Target, a WGR domain-containing protein from Candidatus Accumulibacter: MRVRWETSTRYYEVRLMRDLLQDWVLVVSRGGKTSRLGALRTLFVSSEEEGMKMIEALEKVRTRRGYVRVPV

Starting nanobody, numbered sequentially along its chain: QVKLEESGGGLVQAGGSLRLSCAASGRTRSIVSMGWFRQTPGKERELVAAIYLNIPRTHYADSVKGRFTISRDNAKSTVYLQMNSLKPEDTAVYYCAAEVFSSSDNYWGPGTQVTVSS

Predicted starting complex, target first:
Amino acid sequence: MRVRWETSTRYYEVRLMRDLLQDWVLVVSRGGKTSRLGALRTLFVSSEEEGMKMIEALEKVRTRRGYVRVPV
Amino acid sequence: QVKLEESGGGLVQAGGSLRLSCAASGRTRSIVSMGWFRQTPGKERELVAAIYLNIPRTHYADSVKGRFTISRDNAKSTVYLQMNSLKPEDTAVYYCAAEVFSSSDNYWGPGTQVTVSS
């Protein structure tokens, strides 16, 4: 599952996935749209359901900060 | 977008050592994790070892714990597999794999043969 939010200059994208170890991870990719200095972060989650709840929380924060959800 | 090239395979006697290298090129900043898989004829590929590139987390298959060590050099976008105390059962084609944020499929190298003679 992938979700992406943007402003005019910045992006915030998350992917809920199983890693090479078959663990559930939420990977966050964020930065400026024209910058090569974007960051990846990996968050371990106990289940797909917990990952989905974290995505819902992220969407609320992103929306409050002026991001809009875009197609991935 | 990511290309993987393995090196370091070959023939070695049981008890010997080899060091495999996997160099990544292209959009390497999108790599989440890298790992080594191995395959013998007629069997499925199996995970040998894996490493995350942005956190200090590694994993090893039980069959190689204590003998193999995975490490990374982020400046060179390269991952290493140090294989010590090699056994004939370690004979396989070793594949480098990368898990990339932007793709649902993993990236794979062409593989390198490791042959351990008794």

All structures and binding effects described here are computed, not measured.

## Variant 1

Q: Could you say whether p.Gly35Phe, p.Tyr52Gln, p.Glu99Lys and p.Ser102Asp together favour binding?

A: No, they are predicted to be unfavourable. In the starting binder, Tyr52 hydrogen-bonds to target Asp19, and Glu99 lies against target Met17, Asp19 and Leu20. The variant cannot be placed reliably on the target, so the cause remains unclear.

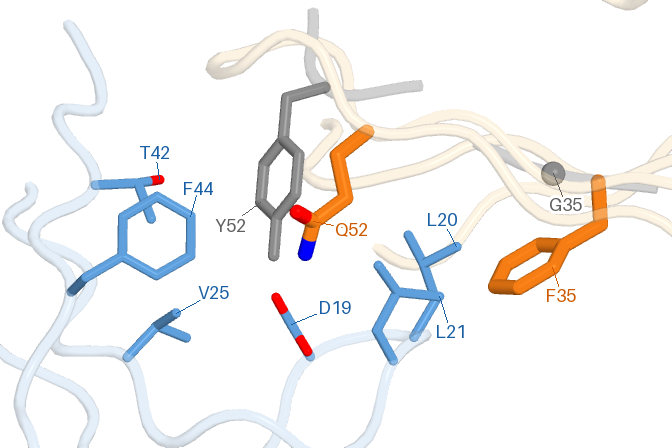
p.Tyr52Gln and p.Gly35Phe, old side chains gray and new ones orange, with target residues including Asp19, Leu20 and Phe44 in blue. In every panel, a dashed line is a polar contact in that particular model; only those that persist from model to model count as bonds in the text.

## Variant 2

Q: Do p.Ser33Pro, p.Tyr52Phe, p.Ile55Leu and p.His59Glu make this a weaker binder?

A: Yes, far weaker by prediction, with no dependable model of the complex. Binder Phe52 lacks the hydroxyl for bonding to target Asp19, and proline may distort CDR1, but neither is tested alone.

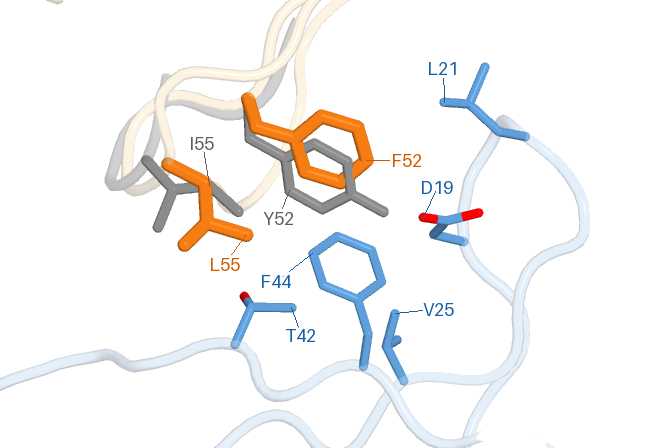
p.Tyr52Phe and p.Ile55Leu with target Asp19, Thr42 and Phe44.

## Variant 3

Q: Does the variant with p.Gly35His, p.Ala50Gly, p.Arg57Ser and p.Ser102Thr hold the target more tightly?

A: Seemingly not; its modelled grip stays similar. Binder His35 meets target Leu20 and Leu21, and binder Thr102 gains a backbone hydrogen bond to target Arg2. However, binder Arg57's salt bridge to target Asp23 disappears, so gains and losses may cancel.

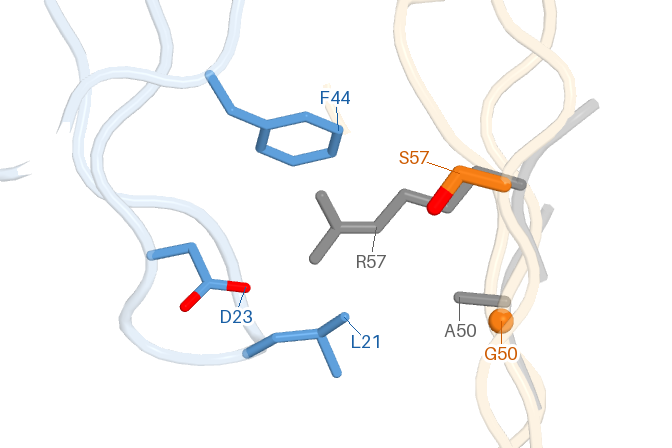
p.Arg57Ser and p.Ala50Gly with target Leu21, Asp23 and Phe44.

## Variant 4

Q: Is combining p.Asn54Asp, p.Ser102Tyr, p.Ser103Ala and p.Ser104Asp favourable for binding?

A: Yes, it is predicted to be, and this becomes the parent sequence. Where binder Asn54 only grazes the target, Asp54 rests against target Arg41 and Thr42, hydrogen-bonding to the threonine's backbone and side chain. Binder Asp104 adds a salt bridge to target Arg15. Either aspartate could contribute.

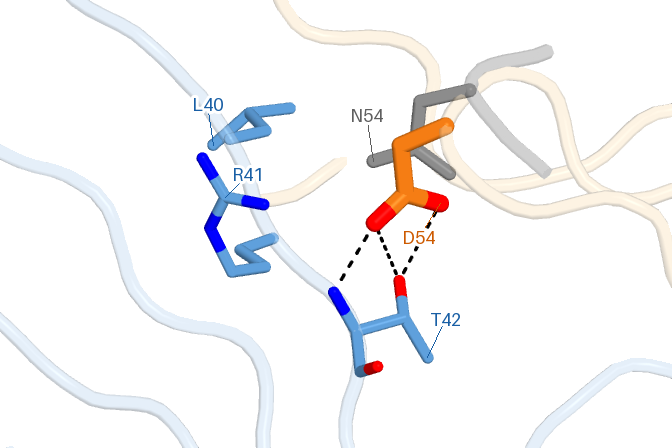
p.Asn54Asp with target Leu40, Arg41 and Thr42.

## Variant 5

Q: Do p.Arg57Leu and p.Phe101Ile weaken binding?

A: Yes, computed binding is weaker. In CDR3, Phe101 spans target Glu13, Val14, Arg15, Val27, Ser29 and Leu40, whereas isoleucine keeps only Arg15 and Val27. A broad ring probably covers these strands better, although binder Leu57 also forfeits the bridge to target Asp23.

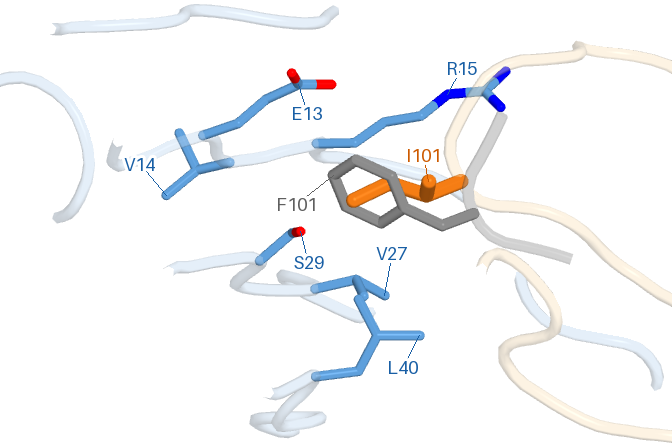
p.Phe101Ile with target Glu13, Arg15, Val27 and Leu40.

## Variant 6

Q: Do p.Arg57Lys and p.Asp104Phe tighten the binder's hold?

A: Seemingly not; the predicted hold is similar. The salt bridges to target Asp23 and Arg15 both vanish, while binder Lys57 still leans on target Phe44. This suggests that neither bridge is essential.

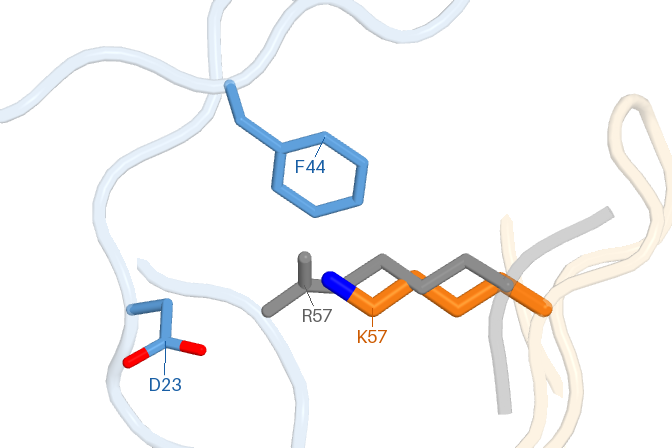
p.Arg57Lys with target Asp23 and Phe44.

## Variant 7

Q: Would you call p.Tyr102Asp with p.Asp105Gly a favourable change?

A: It is predicted to be neutral. In CDR3, residue 102 only brushes target Arg2 and Arg15 in either form, and residue 105 makes no lasting contact, which may explain the tolerance.

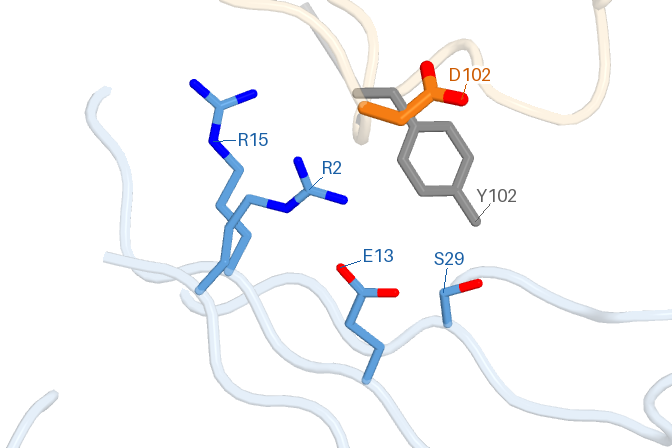
p.Tyr102Asp with target Arg2, Glu13, Arg15 and Ser29.

## Variant 8

Q: Does p.Asn106Gly make the binder weaker?

A: No, modelled binding is about the same. Binder Asn106 scarcely reaches target Leu20, so glycine probably has little to lose. Elsewhere, binder Tyr52 gains a hydrogen bond to target Asp23, while binder Asp54 slips off target Arg41.

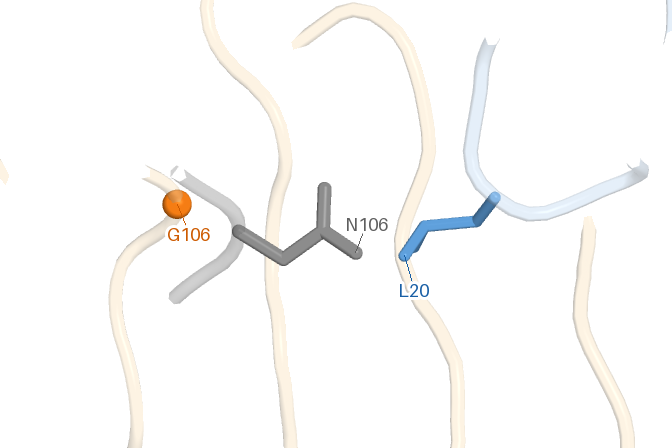
p.Asn106Gly with target Leu20.

## Variant 9

Q: Does the variant with p.Asp54Arg and p.Ala103Trp hold on more tightly?

A: Seemingly not; its predicted grip loosens. Binder Arg54 lies against target Leu40 and loses aspartate's hydrogen bonds to target Thr42. Its positive charge may also sit poorly near target Arg41. Binder Trp103 keeps the backbone bond to target Arg15, though its bulk could share the blame.

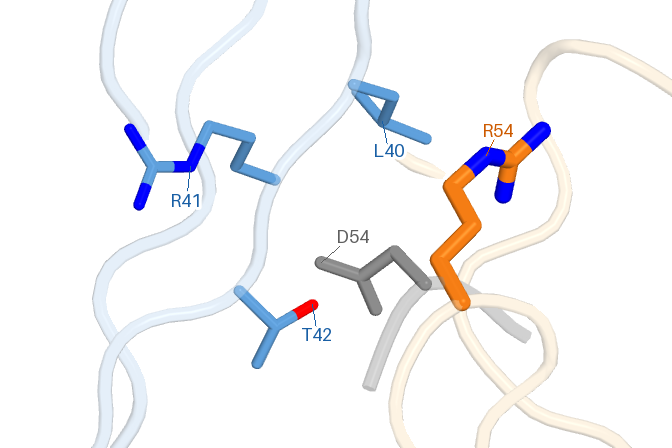
p.Asp54Arg with target Leu40, Arg41 and Thr42.

## Variant 10

Q: Are p.Ser33Ile and p.Ile55Val favourable replacements?

A: Yes, together they improve predicted binding, and both enter the parent sequence. In CDR1, Ser33 only skims target Leu20, whereas Ile33 nestles against Leu20 and Leu21. Binder Ala50 and Tyr52 also settle onto target Leu21, and binder Val55 retains the contact with target Phe44. Better burial of the leucines is a plausible explanation.

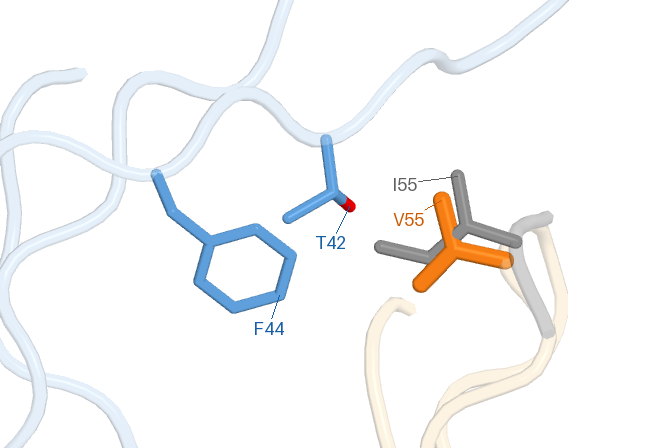
p.Ile55Val with target Thr42 and Phe44.

## Variant 11

Q: Do p.Phe101Gly and p.Tyr102Arg weaken binding?

A: Yes, predicted binding is far weaker, and no reliable bound arrangement emerges. Binder Tyr102 is peripheral, so the likelier cause is removing the Phe101 ring from the target surface around Val27 and Leu40.

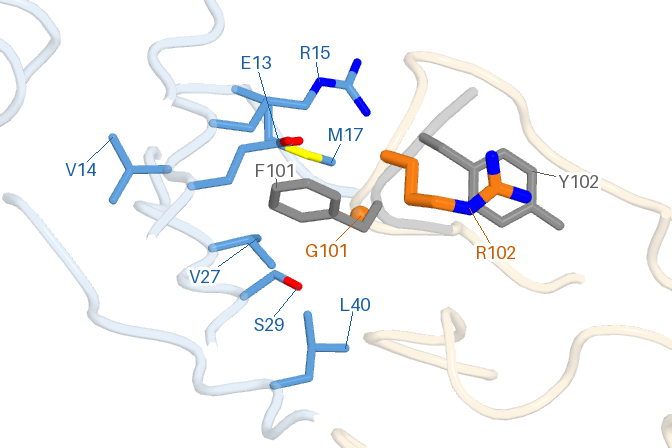
p.Phe101Gly and p.Tyr102Arg with target Arg15, Val27 and Leu40.

## Variant 12

Q: Do p.Arg29Lys, p.Ile31Val, p.Tyr52Phe and p.Asp54Asn give a tighter hold?

A: Seemingly not; the computed grip loosens. Binder Phe52 keeps most of tyrosine's packing but cannot hydrogen-bond to target Asp19, and binder Asn54 loses the bonds to target Thr42. Binder residues 29 and 31 make only glancing contacts before and after, which points tentatively to the CDR2 pair.

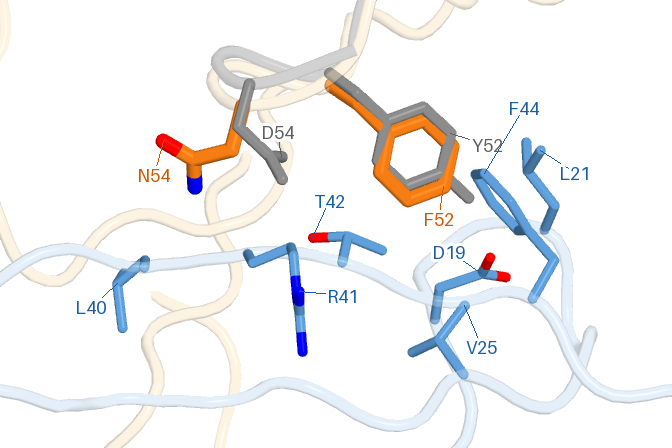
p.Tyr52Phe and p.Asp54Asn with target Asp19, Arg41, Thr42 and Phe44.

## Variant 13

Q: Could you say whether p.Asn106Leu favours binding?

A: Yes, it is predicted to, and it joins the parent sequence. Binder Leu106 sits against target Leu20, which asparagine hardly reaches. This lone replacement probably helps by pairing two hydrophobic side chains and shielding them from water.

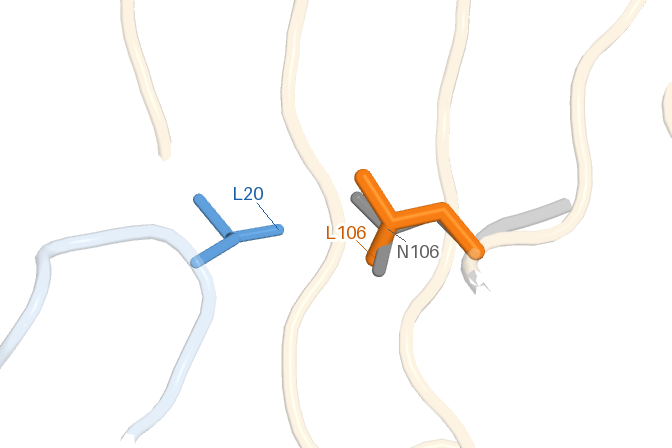
p.Asn106Leu with target Leu20.

## Variant 14

Q: Do p.Tyr52Glu and p.Phe101Ala make a weaker binder?

A: Yes, a far weaker one is predicted, and its placement is too uncertain to read contacts from. The binder loses the rings that cover target Phe44 and Val27, and the new glutamate may repel target Asp19.

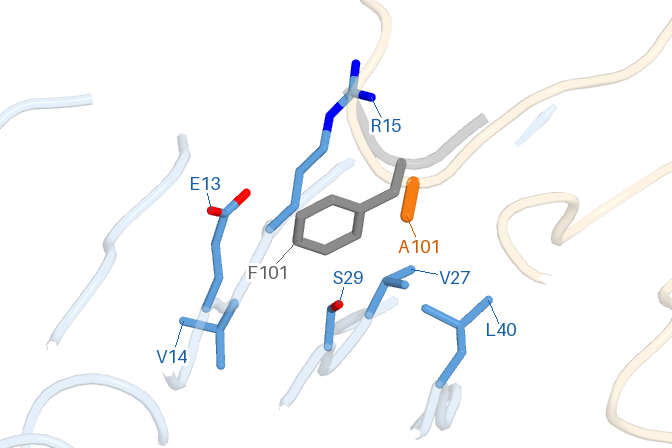
p.Phe101Ala with target Glu13, Arg15, Val27 and Leu40.

## Variant 15

Q: Does the variant with p.Ser30Tyr and p.Val32Met grip more tightly?

A: Seemingly yes; predicted binding improves, and both pass into the parent sequence. Binder Met32 keeps valine's contact with target Val27 and extends to target Met17, while binder Tyr30 only grazes target Tyr11, Ser29 and Leu40. Methionine's longer hydrophobic reach may explain the gain, but it is not tested alone.

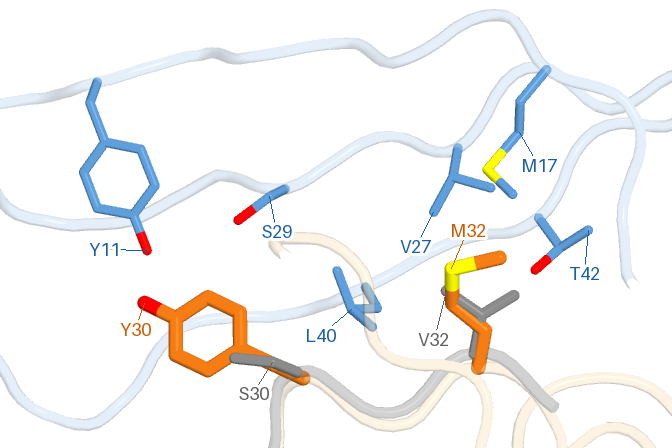
p.Val32Met and p.Ser30Tyr with target Tyr11, Met17, Val27 and Leu40.

## Variant 16

Q: Is p.Tyr52Gln with p.Leu106Val a favourable change?

A: No, it is predicted to be strongly unfavourable. Binder Tyr52 hydrogen-bonds to target Asp19 and Asp23 and covers Leu21, Thr42 and Phe44, whereas glutamine offers only a hydrogen bond to Thr42. The binder's shorter Val106 also nearly loses target Leu20. Both losses probably matter.

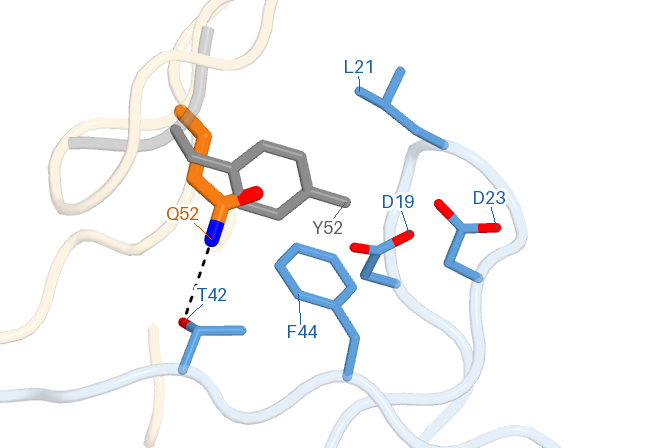
p.Tyr52Gln with target Asp19, Leu21, Asp23, Thr42 and Phe44.

## Variant 17

Q: Does p.Arg57Asp weaken the binder?

A: Yes, modelled binding is weaker. Binder Asp57 still touches target Phe44 but loses the bridge to target Asp23. Since the serine and lysine variants lose it without evident harm, repulsion between the aspartates is the likelier cause.

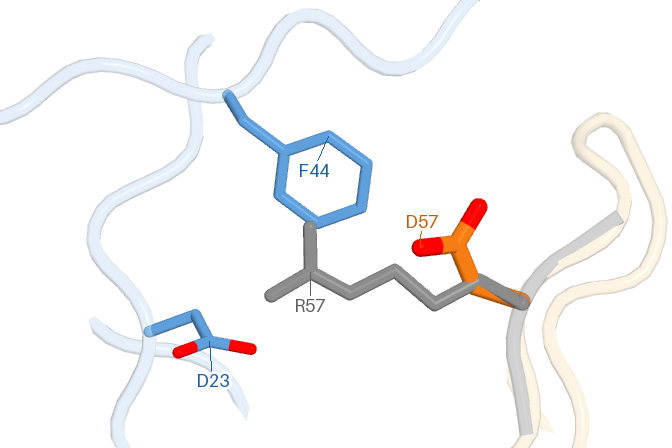
p.Arg57Asp with target Asp23 and Phe44.

## What the predictions favour

Variant 15 is the best design, with far better predicted binding than the start: QVKLEESGGGLVQAGGSLRLSCAASGRTRYIMIMGWFRQTPGKERELVAAIYLDVPRTHYADSVKGRFTISRDNAKSTVYLQMNSLKPEDTAVYYCAAEVFYADDLYWGPGTQVTVSS

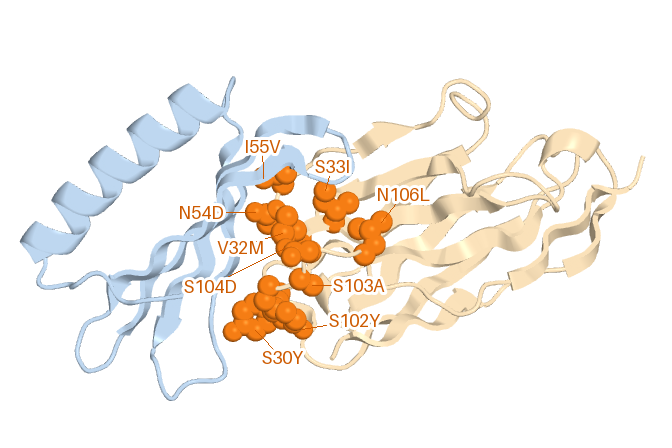
The final complex, target pale blue and binder pale orange, with side chains that differ from the start as orange spheres.

The predictions favour two aromatic anchors on the binder: Phe101 across the target strands around Arg15 and Val27, and Tyr52, whose ring meets target Phe44 while its hydroxyl bonds to target Asp19 and Asp23. Every variant replacing either fares worse, though always alongside other replacements.

Around these, they favour hydrophobic side chains with enough reach: binder Leu106 and Ile33 against target Leu20, and binder Met32 against target Met17 and Val27. Binder Asp54 appears to suit target Arg41 and Thr42. Of these gains, only that of Leu106 is isolated.

The salt bridges from binder positions 57 and 104 seem dispensable. The predictions argue against aspartate at binder position 57, giving up the hydrogen bonds of Tyr52 and Asp54, and shrinking either aromatic anchor.